The target is DNA-entry nuclease from Bacillaceae, possibly a single domain of it.

Target sequence: MEVQYDAQDRMKYHPDYHPNHKKPYTTRELAYICKYYGFGKVKGVALSLGRTETTIRQLVNVLRKNETFEKYKAMGE

Starting nanobody, numbered sequentially along the chain: QVQLVESGGGLVQAGGSLRLSCAASGFTLSNRIPHWYRQAPGKEREWVAAIDPGGGITHYADSVKGRFTISRDNAKNTVYLQMNSLKPEDTAVYYCNVEYYSSTGGLESYWGQGTQVTVSA

This is the structural model for those sequences.
Amino acid sequence: MEVQYDAQDRMKYHPDYHPNHKKPYTTRELAYICKYYGFGKVKGVALSLGRTETTIRQLVNVLRKNETFEKYKAMGE
Amino acid sequence: QVQLVESGGGLVQAGGSLRLSCAASGFTLSNRIPHWYRQAPGKEREWVAAIDPGGGITHYADSVKGRFTISRDNAKNTVYLQMNSLKPEDTAVYYCNVEYYSSTGGLESYWGQGTQVTVSA
């Protein structure tokens, strides 16, 4: 399967790069995402977790709306 | 029908211990993230502890580190909070909360009714 990118230069789902794409999130992943999201490193975070950049951004929107982002960021310290 | 029921609260002297339980029914705790929160009179609810879905990784607020231990028993569908070296400032209603974050960012969050913990000087 060829690696493909969307119009925003984000890697589309590829089974070799995104093995965790369909799995629910763990506390370790939530803490890691919240720790590094604000450093502009979303591409690296997504690859490290085996998830697409798009789904990481969707999750962060949820964590901000339910006001748990700072909780999980603190867990990552 | 989904339900979380906390128990094990009560009155204890400073320096004492209590063990809280949170029994889940209507769903399984597998792949979900249990939390404990507490709310003291006149204060906002604050997060206390969390345990990973796999059960091996725990997280604590700084105010309780080294004194409180969260654990889970998936066979009994129950979450625990062992509270040692209790202080008057630990006095609060303690709430169990169970979260699930799906791969697409869907959120499920359930709360218990709470159990009172009172620590006397």

All structures and binding effects here come from computation, not from measurement.

What does P53N do in the binder's CDR2, where Pro53 rests against target Thr26?

Prediction: The design binds more tightly in the model and becomes the reference, on which further substitutions are made. Asn53 keeps the Thr26 contact and hydrogen-bonds to the target's Tyr25 backbone, while binder Asp52 now packs against target Thr27. The gain probably comes from a polar bond that proline cannot offer.

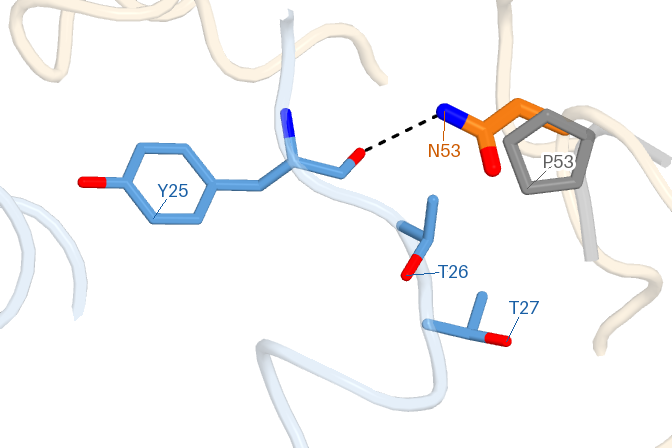
P53N beside target Tyr25, Thr26 and Thr27, with the old side chain gray, the new one orange and target residues blue. The close-ups each come from a single predicted structure, whose polar contacts are dashed; a bond that most other predictions lack is treated as absent in the text.

Binder Ile57, also in CDR2, leans on target Arg28. What follows from I57V?

Prediction: Modelled affinity is about the same, and the reference keeps Ile57. Valine still reaches Arg28, so the extra carbon seems to matter little.

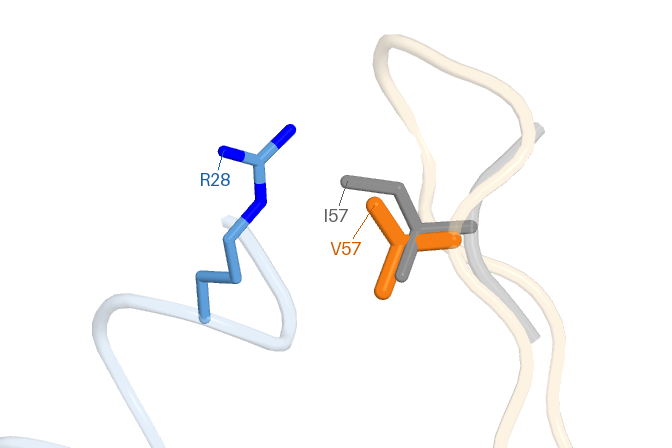
I57V beside target Arg28.

In CDR3, binder Leu107 lies against target Val62 and Asn66. How does L107Y fare?

Prediction: The modelled interface improves, and Tyr107 joins the reference. It touches the same residues, but its broad ring may cover this stretch of helix more fully.

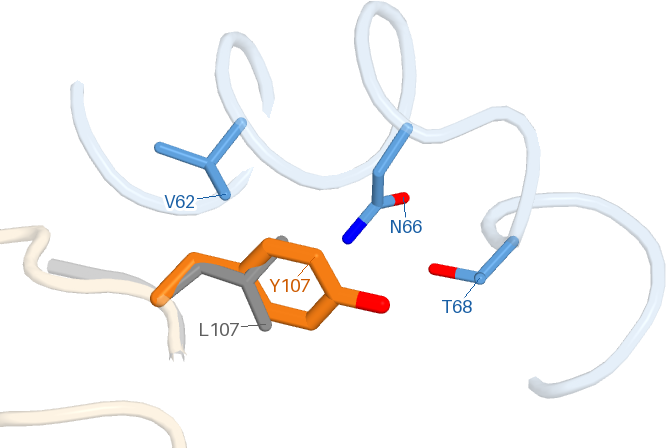
L107Y with target Val62, Asn66 and Thr68.

What happens with I33F in CDR1, where binder Ile33 packs against target Thr27?

Prediction: The design is expected to bind far more weakly and is set aside. No reliable binding arrangement emerges, perhaps because a rigid ring needs more room than this site offers.

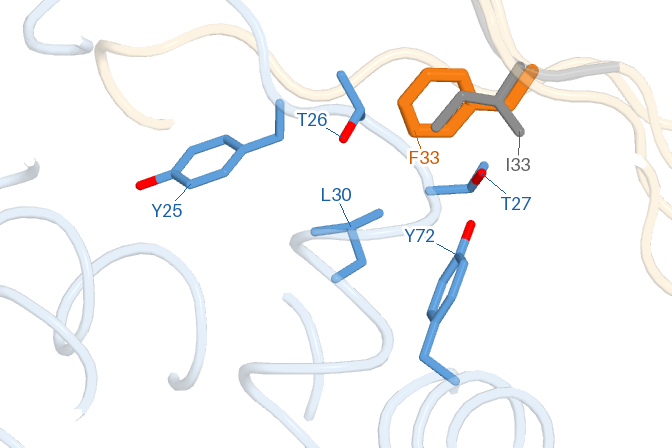
I33F among target Tyr25, Thr26, Thr27, Leu30 and Tyr72.

Binder Gly105 in CDR3 only grazes target Val62. What is the effect of G105N?

Prediction: Modelled affinity is much lower, so glycine stays. Asn105 packs against and hydrogen-bonds to target Gln58 and bonds to the Leu59 backbone, while binder Ala50 meets target Met75. These added contacts do not explain the loss; the loop may need glycine's flexibility.

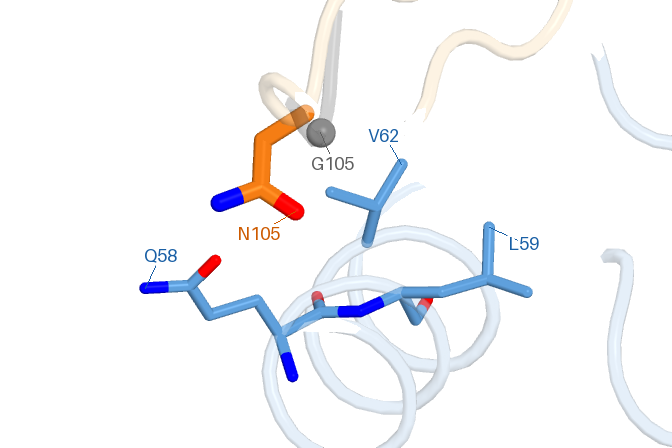
G105N with target Gln58, Leu59 and Val62.

Binder Asp52 in CDR2 nestles against target Thr27, hydrogen-bonding to its side chain and backbone. How does D52E compare?

Prediction: The modelled interface deteriorates, and Asp52 is retained. Glu52 touches target Thr26, Thr27 and Arg28 and forms a salt bridge with the arginine, but its bonds to Thr27 vanish, as does the one from binder His59. The longer acid apparently disrupts a network worth more than the new charge pair.

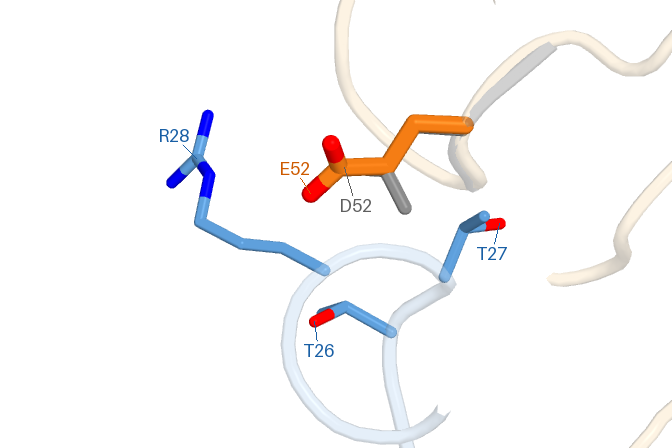
D52E with target Thr26, Thr27 and Arg28.

Binder Tyr101 in CDR3 sits in a pocket of target Tyr25, Leu30, Leu59, Val62, Leu63 and Tyr72. It pairs backbone to backbone with Tyr25 and hydrogen-bonds to Asn66 and Thr68. What does Y101W change?

Prediction: Computed affinity hardly moves, and the reference is unchanged. Tryptophan preserves the packing and backbone pairing without the bonds to Asn66 and Thr68, suggesting that those are dispensable.

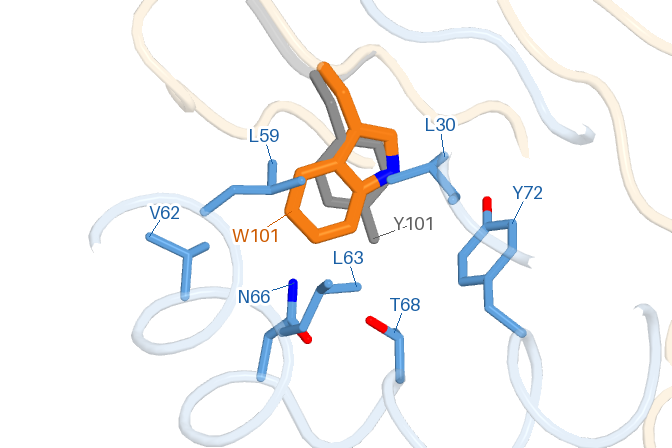
Y101W among target Leu30, Leu59, Val62, Leu63, Asn66, Thr68 and Tyr72.

What comes of S103N, given that binder Ser103 in CDR3 touches Lys22 and Lys23 of a target loop?

Prediction: The design is expected to bind about as well, and serine remains. Asn103 keeps Lys22, loses Lys23 and hydrogen-bonds to the target's His21 backbone, plausibly an even trade.

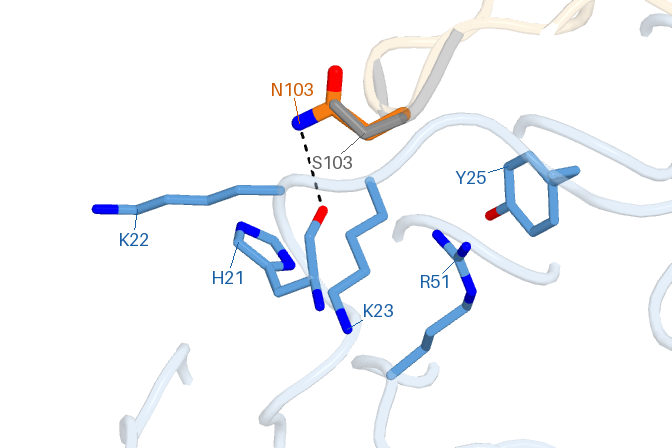
S103N near target His21, Lys22 and Lys23.

Binder Asn31 in CDR1 has no lasting target contact, while Ser103 touches the two target lysines. How do N31A and S103T fare together?

Prediction: The modelled interface deteriorates sharply, and both are dropped. Ala31 just brushes target Pro24, and Thr103 holds Lys22 but not Lys23. Such small contact changes do not account for the loss, and neither substitution can be singled out.

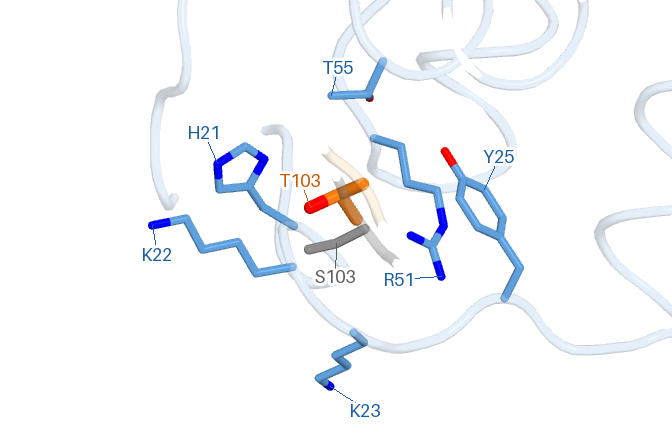
S103T near target His21, Lys22 and Lys23.

Binder His35 in CDR1 packs against target Lys71 and Tyr72 and hydrogen-bonds to the latter, while Ser102 in CDR3 skims target Pro24 and Tyr25. What do H35R and S102N do?

Prediction: Modelled binding is far weaker, with no dependable placement on the target, and the pair is discarded. A long, positive arginine beside Lys71 is a plausible cause, though Asn102 may contribute.

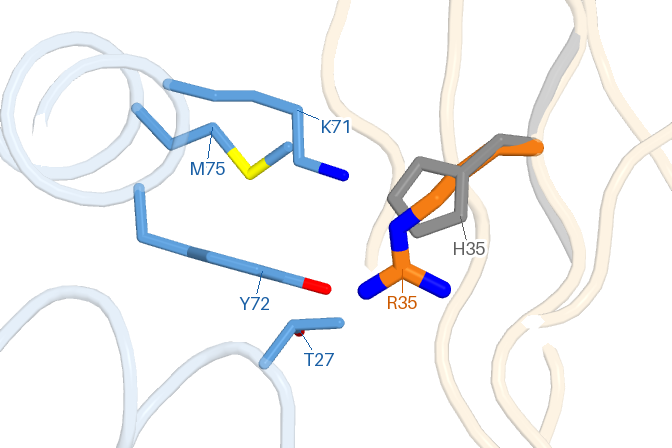
H35R laid onto the reference's pose, with target Thr27, Lys71, Tyr72 and Met75.

With binder Ser103 on target Lys22 and Lys23, and Tyr107 on target Val62 and Asn66, what results from S103A plus Y107L?

Prediction: Computed affinity is lower, so the reference stands. Ala103 keeps both lysine contacts, whereas Leu107 holds only Asn66. Undoing the earlier tyrosine gain probably costs something, although alanine's share is unknown.

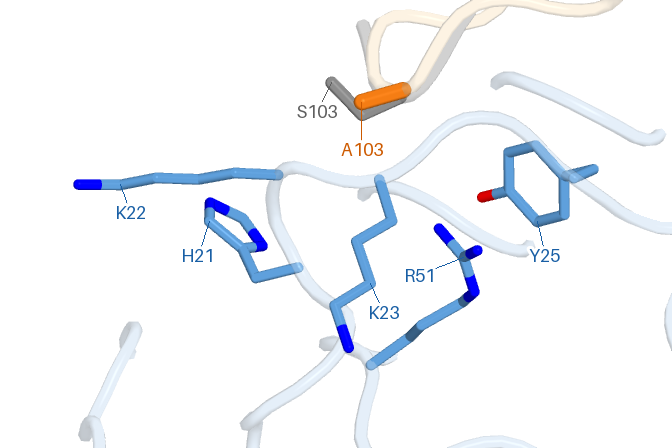
S103A near target His21, Lys22 and Lys23.

Binder Tyr101 fills the target's hydrophobic pocket, and Thr104 in CDR3 makes only glancing contact with target Gln58. How does Y101F with T104R perform?

Prediction: This design is expected to bind more tightly, and both substitutions enter the reference. Phe101 retains the packing and backbone pairing while giving up the bonds to target Asn66 and Thr68; Arg104 still only grazes Gln58. A nonpolar ring may suit the pocket better, but the credit cannot be divided.

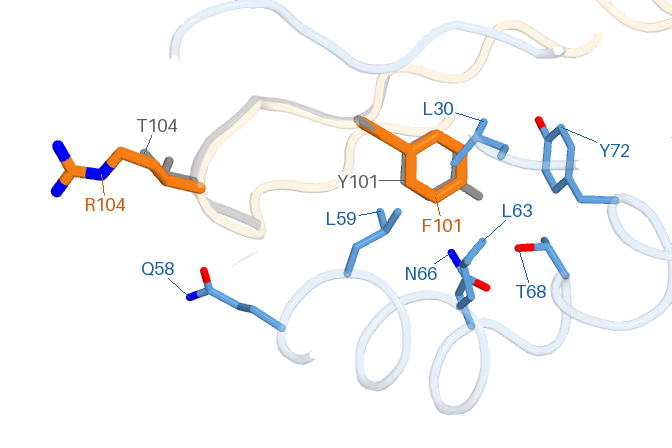
Y101F and T104R with target Leu30, Gln58, Leu59, Leu63, Asn66, Thr68 and Tyr72.

Binder Glu99 in CDR3 forms a salt bridge with target Lys71 and a hydrogen bond with Tyr72. What is the result of E99R?

Prediction: Modelled affinity is far lower, and glutamate stays. The complex has no trustworthy arrangement, probably because attraction to Lys71 turns into repulsion.

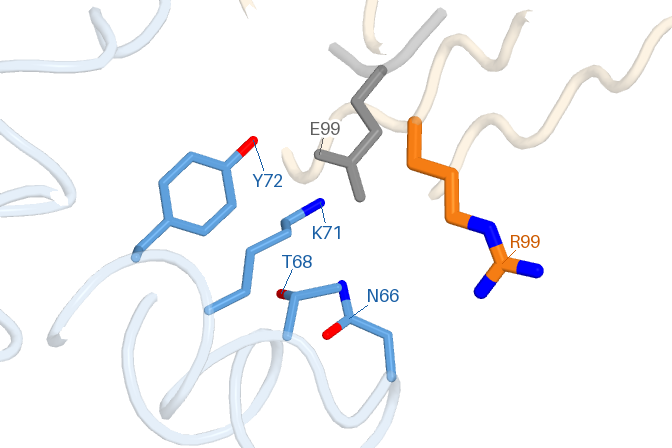
E99R laid onto the reference's pose, with target Asn66, Thr68, Lys71 and Tyr72.

Binder Ile57 contacts target Arg28, and Tyr100 in CDR3 lies on target Pro24. What happens with I57G and Y100I?

Prediction: The design binds more weakly in the model and is not kept. Gly57 has no steady hold on the target, while Ile100 still meets Pro24. Losing either the Arg28 contact or the aromatic face could be responsible.

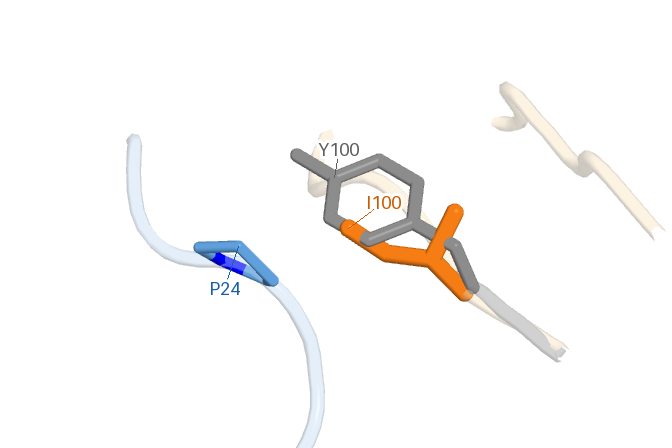
Y100I beside target Pro24.

How does E99D affect the design, with binder Glu99 bonded to target Lys71 and Tyr72?

Prediction: The modelled interface deteriorates, leaving Glu99 in place. Aspartate makes the same salt bridge and hydrogen bond, so the contacts alone give no explanation. Its shorter reach may strain their geometry.

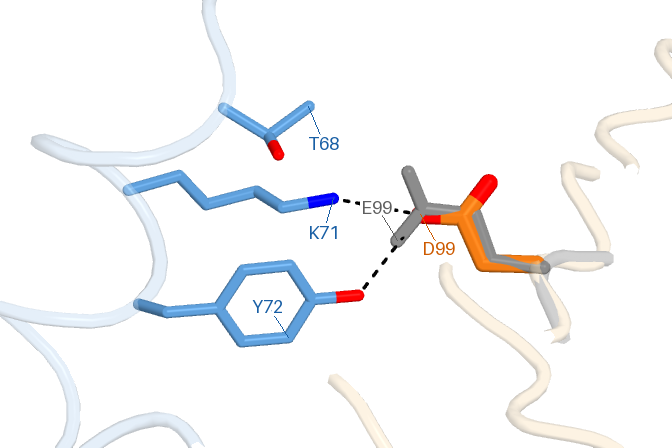
E99D with target Thr68, Lys71 and Tyr72.

What does Y100N do where binder Tyr100 covers target Pro24?

Prediction: Computed affinity is much lower, and tyrosine is kept. Asn100 makes no stable target contact, although binder Ser103 gains a hydrogen bond to the target's Lys22 backbone. Proline's nonpolar ring seems to need a sizeable hydrophobic partner.

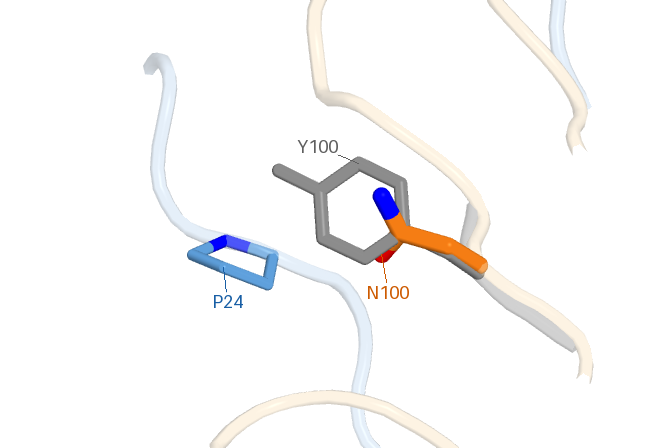
Y100N beside target Pro24.

Binder Tyr107 rests on target Val62 and Asn66. What follows from Y107K?

Prediction: The design is expected to bind far more weakly and is passed over. Lys107 touches both residues, but binder Phe101 loses its contact with Val62. A flexible, charged chain probably covers this patch poorly and may unsettle the adjoining pocket.

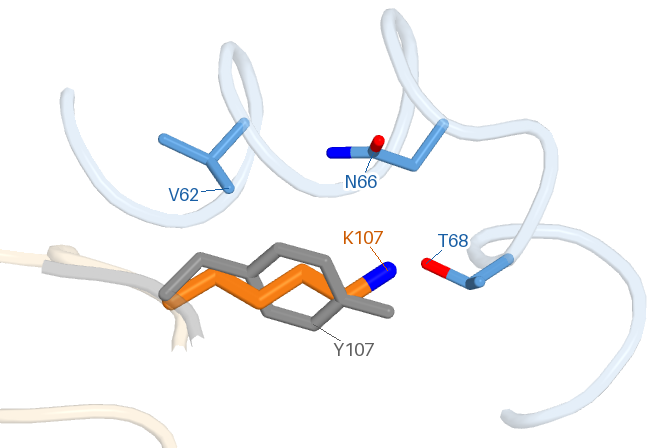
Y107K with target Val62, Asn66 and Thr68.

Binder Phe101 occupies the hydrophobic pocket and pairs with the target's Tyr25 backbone. How does F101W compare?

Prediction: Modelled affinity is lower, so Phe101 remains. Tryptophan makes the same contacts, leaving the cause uncertain. Since it roughly matched tyrosine earlier, the smaller, wholly nonpolar phenylalanine may be the best fit of the three.

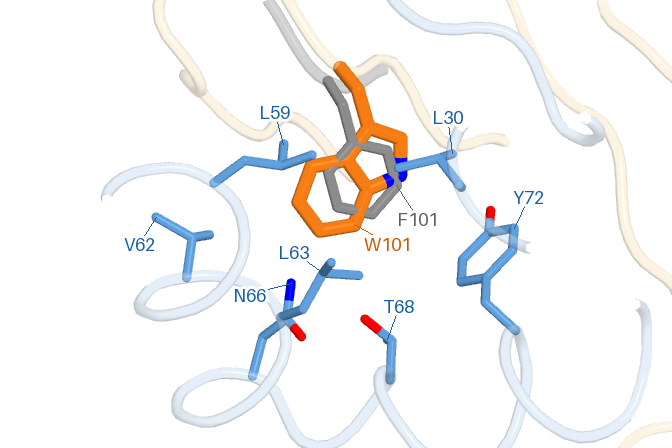
F101W among target Leu30, Leu59, Val62, Leu63, Asn66, Thr68 and Tyr72.

Binder Ile33 packs against target Thr27, and Glu99 bonds to target Lys71 and Tyr72. What do I33H and E99Y do together?

Prediction: The modelled interface deteriorates greatly, with no credible binding arrangement, and neither is adopted. Position 33 again carries a ring and position 99 loses its negative charge; either could be enough.

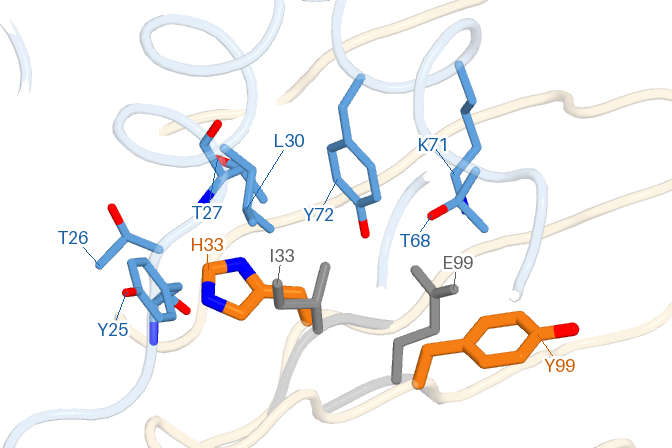
I33H and E99Y laid onto the reference's pose, with target Thr27, Lys71, Tyr72 and their neighbors.

The best design overall carries P53N, Y101F, T104R and L107Y. It is predicted to bind far more tightly than the starting nanobody, with a confidently modelled interface.

Final sequence: QVQLVESGGGLVQAGGSLRLSCAASGFTLSNRIPHWYRQAPGKEREWVAAIDNGGGITHYADSVKGRFTISRDNAKNTVYLQMNSLKPEDTAVYYCNVEYFSSRGGYESYWGQGTQVTVSA

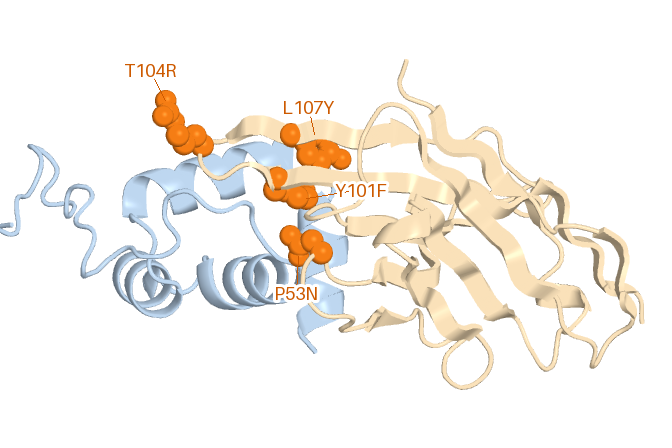
The final complex, with the target pale blue, the binder pale orange and side chains that differ from the start as orange spheres.

The predictions favor a binder that places an aromatic ring at 101, probably best as phenylalanine, in the target's hydrophobic pocket, with Tyr107 over target Val62 and Tyr100 on target Pro24. They favor glutamate's charge and length at 99, facing target Lys71 and Tyr72, where binder His35, Tyr37 and Trp47 also gather. Around target Tyr25 to Thr27, they favor binder Ile33 for packing and Asp52, Asn53 and His59 for hydrogen bonds. Position 57 accepts isoleucine or valine, and 103 serine or asparagine.

They disfavor rings at 33, positive charge at 99 or 107, a longer acid at 52, and asparagine at 100 or in place of Gly105. Extra polar contacts alone do not ensure higher predicted affinity.